Variants of a minibinder against an Actinomycetota nucleotidyltransferase

Target nucleotidyltransferase: MKHDSQEFAAIAERGTILRCQVGSGLHGTAVAGQDDRDEMGICVEPPEYVIGLRRFEQYIFRTQPEGVRSGPGDLDLTVYSLRKWLRLALAGNPTVLLPLFVPESEIVRIDELGHEIRANPEMVVSRVAGKRFQGYLRAQRSRMLGLRGRHTNRPELIEKYGFDTKFAMHMVRLGVQGVELLETGRITLPVPEPWLTWLRDLRQGRRTKDEALEAAEELENKLAKLADSSPLPERGDENRANAWLVRAYERAWSRAA

Starting binder: MKEEKRKEAKEAYKRFIKSGKDNEEDYNEAAFALGDYYSKEYLANGLVATNDFDFIEELVEEI

Predicted structure:
């Protein structure tokens, strides 16, 4: 994969403004001995990759070889260019929004620009995210049910629990977090009670597939209603975000010079 | 096994393209097939969450 080059690693290393844990460890749903560590970062790439002839959108790093499943002791890292991160955040990307809300204990690296985006989540958060949470929830449900396509559920989970409890957990978690975001403009991390215990129980097979499907349906119905009734603005503040982005790149490039 | 996953990813992407890039289920199937190919659930989840049409195209062309 071309996104894991030493060139891109150097861009990410030099330009990172915010890097944090994401995934099950962040959400509080990790299972001891089963989960890898997932991290996301945001970096400012050099001018030749923005106004010059070269291209950089993200750096991707894995400790394990291609084709090998991630497991305990492994790291999966994605570092987005700030431009790309901001575009995805304005589009309501559920995963890209997480760095705005992670606890400080989960931050690996942050600078003044990283603090600025975290201090101003309203720049990007809007009702647009509702459709993205709903779509992502539906994708997890489809994978859990084995509908459409040729990809398979996790055989070990199906053998142990009768269904893919990890897809089920993601499905319900996305509903919980989507509702919270549309109601409040924020995501509480790790997932708060009572849902934290509920999701852990589901992941470990102590709740049924039907319970998960029922919870997801209720949450999806709430998301649909919130698409109209949410107190959030219809769209992110694109003019403000764009103005900040331009100044952020100028500031970052001036310091590197 | 790897060749089968490569073929599945390319075929899923072709269906998405034939829909005029308008069928979310076909896009999601391509994203999941790529995740299976790389053994990287996070990659698939990221693609599904973003509808990053340029990135998914790059990944399909790399394999």
């Amino acid at each position: 994969m071309k996104h894991d080059s030493q060139e891109f690693a150097a861009i990410a290393e030099r330009g990172t403004i915010l890097r944090c844990q994401v995934g099950s460890g962040l959400h509080g749903t990790a299972v001891a001995g089963q989960d890898d560590r997932d991290e996301m970062g945001i970096c400012v790439e050099p001018p030749e990759y923005v106004i010059g002839l070269r291209r950089f959108e993200q750096y991707i790093f894995r400790t394990q070889p291609e084709g090998v499943r991630s497991g305990p002791g492994d790291l999966d890292l994605t570092v987005y260019s700030l431009r790309k991160w901001l575009r995805l955040a304005l589009a309501g990307n559920p995963t890209v929004l997480l760095p705005l809300f992670v606890p400080e204990s989960e931050i690996v690296r942050i600078d003044e620009l990283g603090h600025e985006i975290r201090a101003n989540p309203e720049m990007v958060v809007s009702r647009v995210a509702g459709k993205r949470f709903q779509g992502y929830l539906r994708a997890q449900r489809s994978r859990m049910l084995g509908l459409r396509g040729r990809h398979t559920n996790r055989p070990e989970l199906i053998e142990k629990y009768g269904f893919d409890t990890k897809f089920a957990m993601h499905m319900v978690r996305l509903g919980v977090q989507g509702v919270e975001l549309l109601e409040t403009g924020r995501i509480t991390l790790p997932v708060p009670e009572p849902w934290l215990t509920w999701l852990r129980d589901l992941r470990q097979g102590r709740r049924t597939k039907d319970e998960a499907l029922e919870a997801a349906e209720e949450l999806e119905n709430k998301l649909a209603k919130l698409a109209d009734s949410s107190p959030l603005p219809e769209r992110g503040d694109e003019n403000r975000a764009n103005a900040w982005l331009v100044r952020a790149y100028e500031r970052a490039w001036s310091r590197a010079a | 096994m790897k060749e089968e996953k490569r073929k599945e990813a390319k075929e899923a992407y072709k269906r998405f393209i034939k829909s005029g890039k308008d069928n979310e289920e076909d896009y999601n199937e391509a994203a999941f097939a790529l995740g299976d190919y790389y053994s990287k659930e996070y990659l698939a989840n990221g693609l599904v969450a973003t509808n990053d049409f340029d990135f998914i195209e790059e990944l399909v062309e790399e394999i």

All structures and binding effects described here were predicted, and none was measured.

1. Tyrosine in place of the binder's Lys5, serine in place of Lys40 and methionine in place of Phe53 were disfavored by the calculation against the starting design, which remained the reference. Lys40 had rested against target Arg62 and Asp76, while Lys5 and Phe53 had no stable partners on the target. The mutant could not be placed reliably, so its contacts offered no explanation.

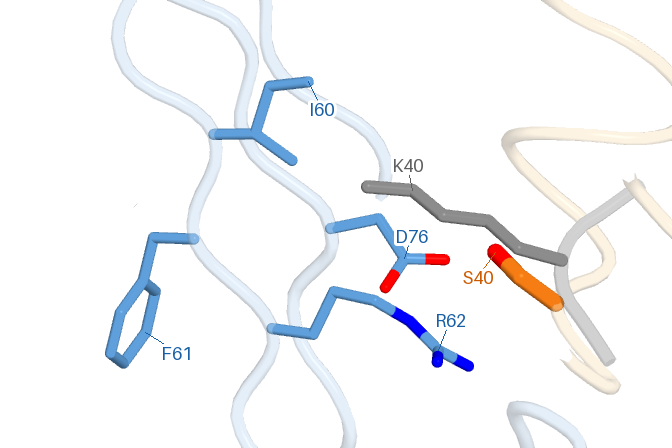
Serine in place of Lys40 near target Arg62 and Asp76, with the old side chain gray, the new one orange and target residues blue. Only one of the repeated predictions is pictured each time, with dashes for its possible hydrogen bonds; the text goes by what most predictions agree on, which may be fewer bonds.

2. Tryptophan in place of Asn28 and glutamine in place of Gly46 were predicted to be strongly beneficial. Asn28, on helix 2, had only grazed target Ala139, whereas the broad indole ring lay across Arg138, Ala139 and Ser142. On helix 3, Gln46 reached a hydrogen bond with target Tyr80, where glycine had no side chain to offer. Both replacements plausibly filled underused space, though their contributions were not separated. This mutant became the reference.

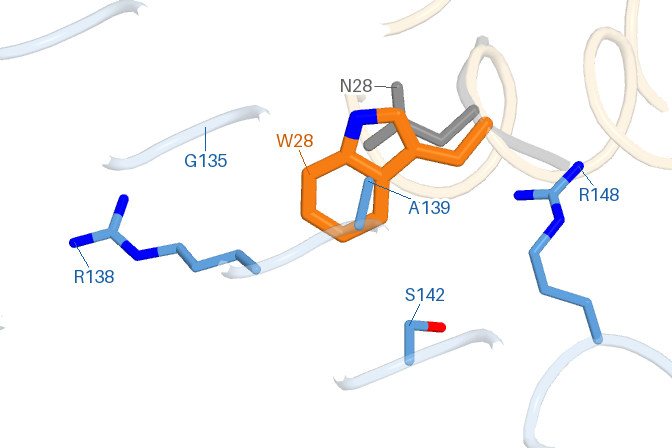
Tryptophan in place of Asn28, with target Arg138, Ala139 and Ser142.

3. A mutant with aspartate in place of Glu29 and leucine in place of Ala49 was far inferior by the score. Glu29 had leaned on target Arg148, and Ala49 had sat against target Tyr136 with its backbone hydrogen-bonded to Arg132. No dependable binding arrangement emerged. Leucine may have crowded that close approach, or the shorter acid may have fallen short of Arg148.

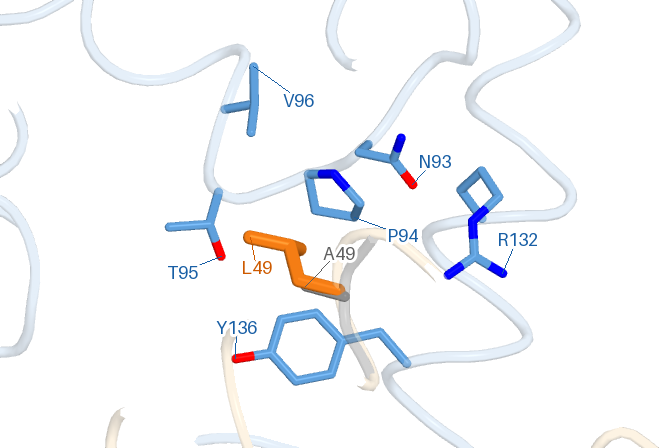
Leucine in place of Ala49, overlaid on the reference pose near target Thr95, Arg132 and Tyr136.

4. The calculation strongly disfavored tyrosine in place of Trp28, valine in place of Ala49 and glutamine in place of Glu58, and the complex was too uncertain to interpret. On helix 4, Glu58 had formed salt bridges with target Lys2 and Arg55, which a neutral amide cannot do. A smaller ring at 28 or a branched side chain within the helix at 49 could also have contributed.

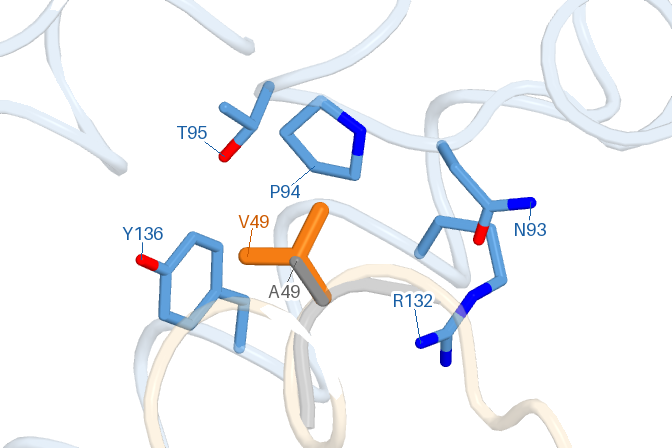
Valine in place of Ala49, overlaid on the reference pose beside target Thr95, Arg132 and Tyr136.

5. Phenylalanine in place of Trp28, alanine in place of Gly35 and aspartate in place of Lys40 were predicted to be highly deleterious. Phe28 touched target Gly135 and Ala139 but gave up Arg138 and Ser142, and Ala35 merely brushed target Thr152. Asp40 turned a like-charge encounter with target Arg62 into a salt bridge. That apparently could not offset the other changes, which included binder Phe32 leaving target Ala139.

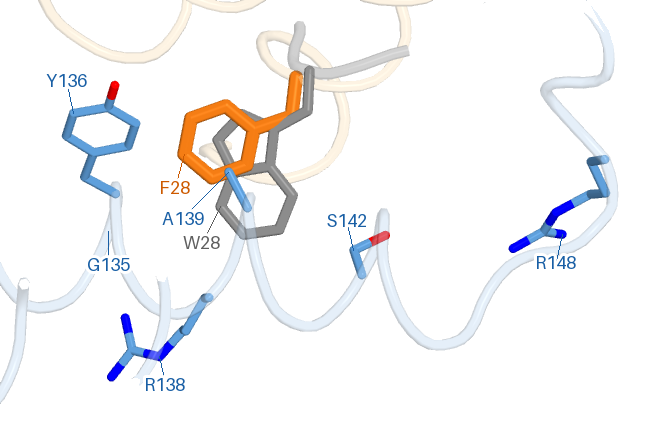
Phenylalanine in place of Trp28, with target Gly135, Arg138, Ala139 and Ser142.

6. With arginine in place of Phe55 and glycine in place of Glu58, the binder was much inferior by the score. Phe55 had nestled among target His3, Gln58 and Ile60, and Glu58 had bonded to target Lys2, His3 and Arg55. The mutant had no trustworthy placement, but losing a ring and an acid while adding positive charge seemed a poor match for this basic patch. Glycine may also have loosened helix 4.

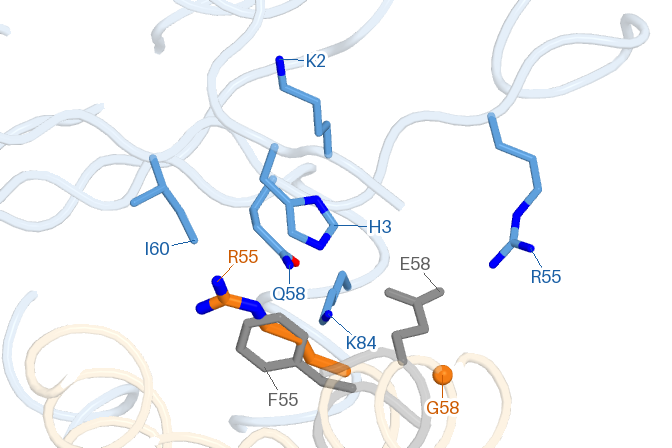
Arginine in place of Phe55 and glycine in place of Glu58, near target Lys2, His3, Arg55, Gln58 and Ile60.

7. Valine in place of Trp28 and tyrosine in place of Glu41 were heavily disfavored by the calculation. Of the tryptophan's target partners, Val28 kept only Ala139. Glu41 had paired with target Arg154 and touched Phe167, whereas the uncharged Tyr41 just skimmed target His151 and Thr152. The binder shifted, perhaps because it had lost packing and a charge pair together.

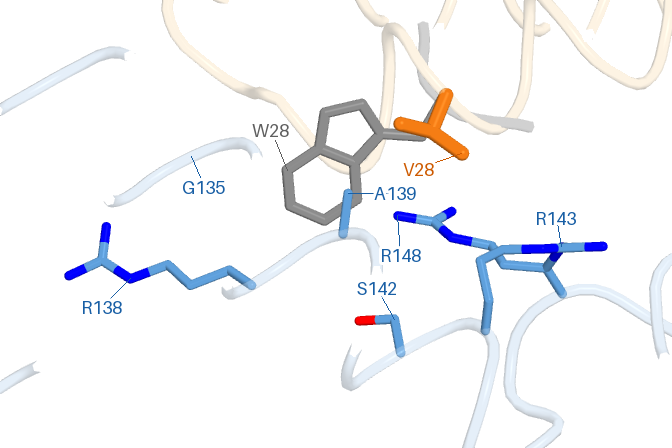
Valine in place of Trp28, with target Arg138, Ala139 and Ser142.

8. Aspartate in place of Phe32, leucine in place of Asn51 and valine in place of Glu62 were predicted to be very deleterious. Phe32 had covered target Ala139 and Arg143, Asn51 had hydrogen-bonded to target Arg132, and Glu62 to the backbone of target Lys2. The new contacts could not be established. Putting charge on a packing surface and removing hydrogen-bonding side chains were both plausible costs.

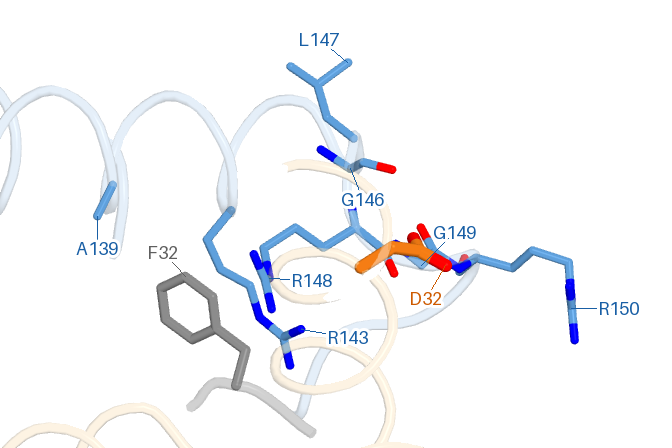
Aspartate in place of Phe32, overlaid on the reference pose near target Ala139, Arg143 and Arg148.

9. Serine in place of Lys40 and leucine in place of Tyr42 were predicted to be neutral, and the reference stood. Ser40 removed the positive charge beside target Arg62 but kept little contact with it. Leu42 retained the tyrosine's contact with target Asp76 and added Asp38. Binder Glu41 gained a salt bridge to target Lys166 while leaving Phe167, so gains and losses may have balanced.

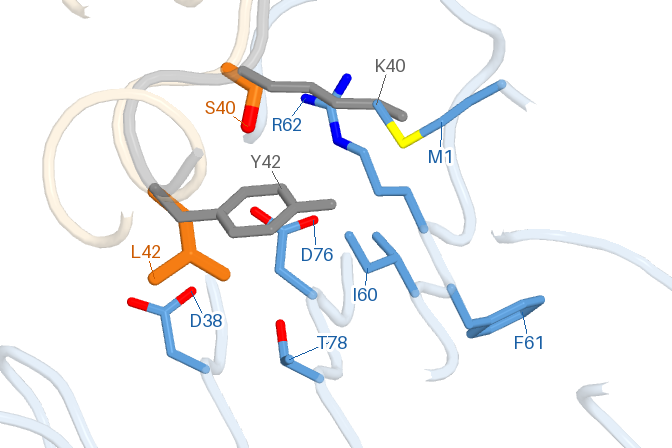
Leucine in place of Tyr42 and serine in place of Lys40, with target Asp38, Arg62 and Asp76.

10. Arginine in place of both Ala49 and Glu62 was inferior by the score. Arg49 made a backbone hydrogen bond to target Thr95 instead of Arg132 and no longer lay against Tyr136. Arg62 of the binder still touched target Met1 but lost the bond to the Lys2 backbone. The binder moved and its Trp28 left target Arg138 and Ser142, suggesting that the long side chains did not fit the earlier arrangement.

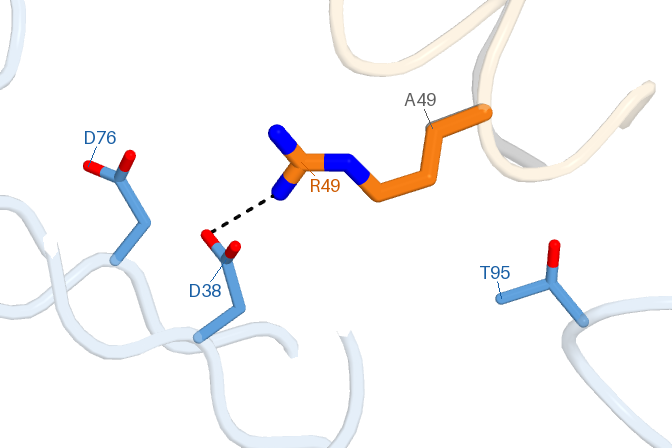
Arginine in place of Ala49 near target Asp38, Asp76 and Thr95, with the old binder overlaid on the new pose.

11. Tryptophan in place of Glu4, serine in place of Trp28 and tryptophan in place of Lys40 were favored by the calculation. In the loop, Trp40 lay against target Met1, Ile60 and Arg62 and hydrogen-bonded to Asp76, without lysine's repelling charge. This may have outweighed the packing lost at Ser28, which scarcely reached target Ala139. Trp4, on helix 1, had no consistent target contact, although an indirect effect remained possible. All three replacements entered the new reference.

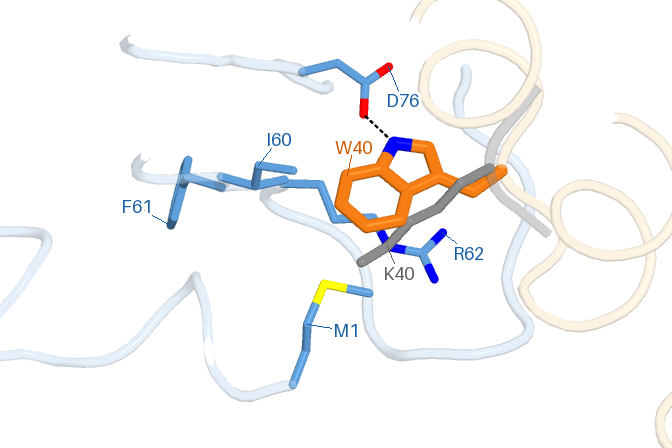
Tryptophan in place of Lys40, with target Met1, Ile60, Arg62 and Asp76.

12. Isoleucine in place of Tyr42 and tyrosine in place of Gln46 gave a mutant far inferior by the score. Tyr42 had fitted against the target's strands at Asp38, Asp76, Leu77 and Thr78, with hydrogen bonds to Thr78 and the Glu39 backbone. Gln46 had bonded to target Thr78 and Tyr80. No credible complex was obtained, but isoleucine lacks tyrosine's hydroxyl, and a rigid ring at 46 may have been too bulky for this polar network.

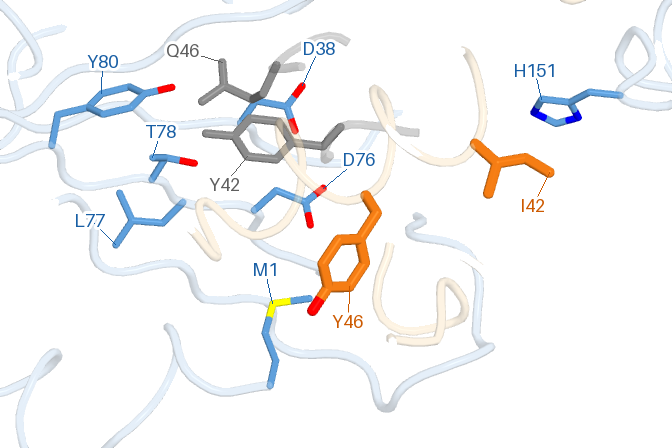
Isoleucine in place of Tyr42 and tyrosine in place of Gln46, overlaid on the reference pose near target Asp38, Asp76, Thr78 and Tyr80.

13. Proline in place of both Phe32 and Asp52 was predicted to be severely deleterious. Phe32 had contacted target Ala139, Arg143, His151 and Phe167, and Asp52 had formed a salt bridge with target Lys84. The mutant's position was unresolved. Besides removing those side chains, proline probably disturbed helix 2, since it cannot donate a backbone hydrogen bond.

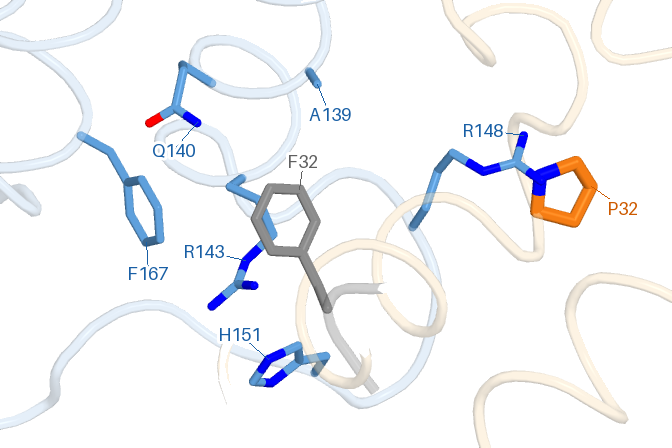
Proline in place of Phe32, overlaid on the reference pose among target Ala139, Arg143, His151 and Phe167.

14. Tryptophan in place of Ser28 and serine in place of Trp40 were superior by the score. Trp28 again spanned target Arg138, Ala139 and Ser142, while Ser40 surrendered the loop tryptophan's contacts and only brushed target Arg62. Elsewhere, binder Glu8 gained a hydrogen bond to target His151, and binder Asn45 settled against target Tyr136. The swap suggested that an indole was worth more at 28 than at 40. This mutant became the reference, retaining Trp4 and Gln46.

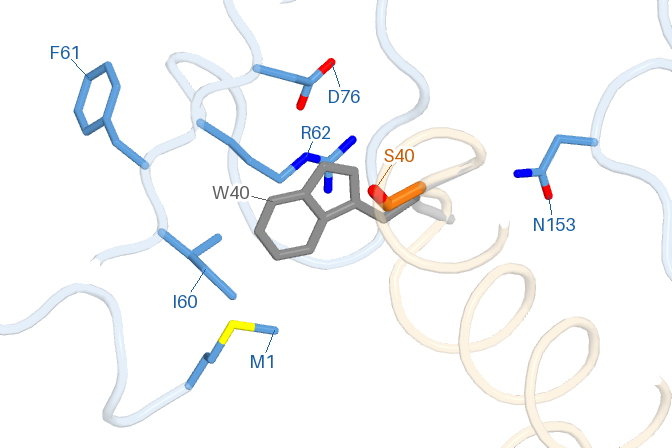
Serine in place of Trp40, with target Met1, Ile60, Arg62 and Asp76.

15. The calculation disfavored phenylalanine in place of Glu25 combined with aspartate in place of both Ser40 and Asn51. Phe25 touched target Arg148 as the glutamate had, and Asp40 and Asp51 added salt bridges to target Arg62 and Arg132, respectively. However, Asp40 also sat near the negative charge of target Asp76, and the contacts just gained by binder Glu8 and Asn45 disappeared. Those costs may have exceeded the value of the new charge pairs.

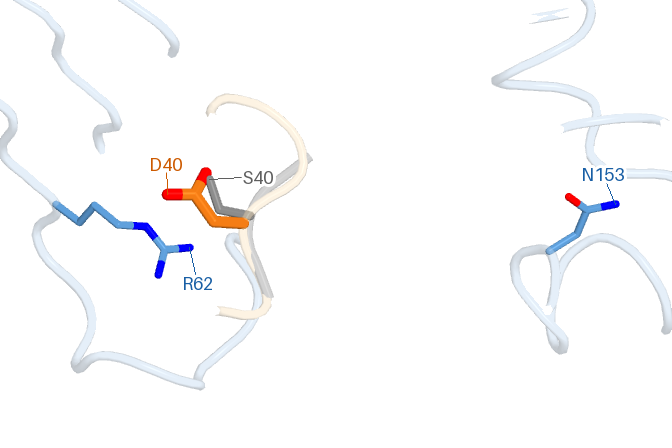
Aspartate in place of Ser40, with target Arg62 and Asn153.

16. Glutamine in place of Asp36 and glycine in place of Tyr38 were predicted to be strongly deleterious. Asp36 had made a salt bridge with target Arg143 and a hydrogen bond with His151. Tyr38 had rested on target Met1 and Glu66, its backbone bonded to Arg62 and Gly67. The mutant could not be positioned with confidence. Loss of the charge, loss of the ring or a floppier end to helix 2 could each have mattered.

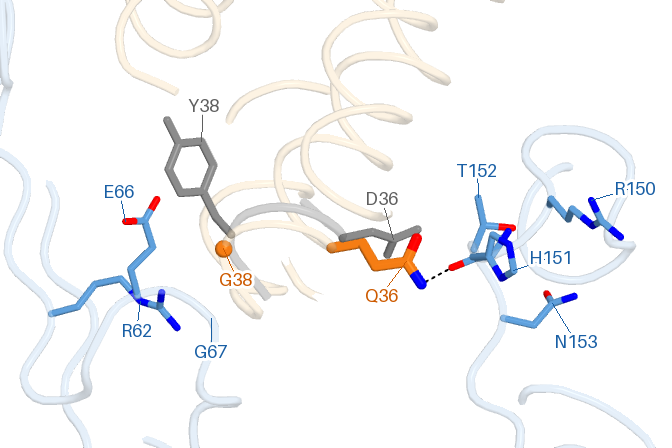
Glycine in place of Tyr38 and glutamine in place of Asp36, near target Arg62, Glu66, Gly67 and His151.

17. Tryptophan in place of Asn45 and phenylalanine in place of Val48 were far inferior by the score. Trp45 touched target Gln140 and Leu174 but lacked the asparagine's hydrogen bond to Gln140. Phe48 kept contact with target Tyr136 and added Ala139, while its backbone bond moved from Arg132 to Tyr136. Binder Trp28 lost target Arg138 and Ser142, so extra bulk on helix 3 may have spoiled the fit of helix 2.

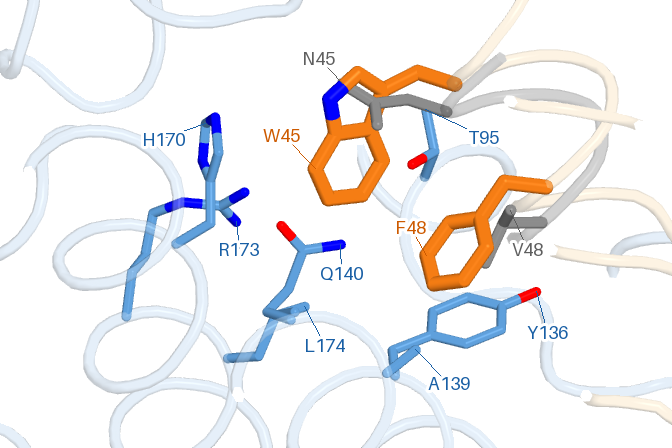
Tryptophan in place of Asn45 and phenylalanine in place of Val48, with target Tyr136, Ala139, Gln140 and Leu174.

The best design overall was mutant 14, which was far superior to the start by the score and had a confidently predicted interface. It differed from the start by Trp4, Trp28, Ser40 and Gln46.

Final binder: MKEWKRKEAKEAYKRFIKSGKDNEEDYWEAAFALGDYYSSEYLANQLVATNDFDFIEELVEEI

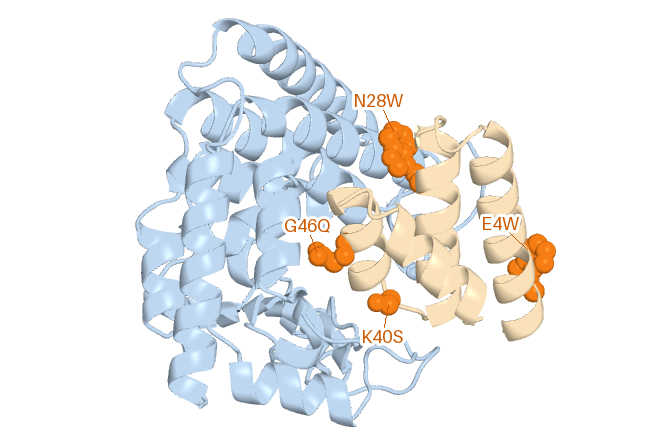
The whole final complex, with the target pale blue, the binder pale orange and the side chains that differ from the start as orange spheres.

On binder helix 2, the predictions favored tryptophan at 28 and phenylalanine at 32 against the target helix around Ala139, an acid at 36 for target Arg143, and tyrosine at 38 beside target Met1 and Glu66. At loop position 40, between target Arg62 and Asp76, uncharged serine or tryptophan appeared in favored mutants, although serine did not guarantee a gain. The contacts established no role for Trp4.

On helix 3, they favored Glu41 near positive target side chains, Tyr42 against the strands (leucine was tolerated alongside Ser40), hydrogen-bonding amides at 45 and 46, and compact Val48 and Ala49 against target Tyr136. Farther along the binder, Asp52 paired with target Lys84, while Phe55, Glu58 and Glu62 supplied a ring and acids for the target's N-terminal region.

Every mutant combined replacements, so these preferences remained inferences. The calculation disfavored combinations that enlarged positions 45, 48 or 49, put aspartate at 40, removed the rings at 32, 38 or 55 or the acids at 36, 41, 58 or 62, or introduced proline or glycine into the contacting helices. An added salt bridge was not enough for a predicted gain in the mutants that also loosened the packing of Phe32.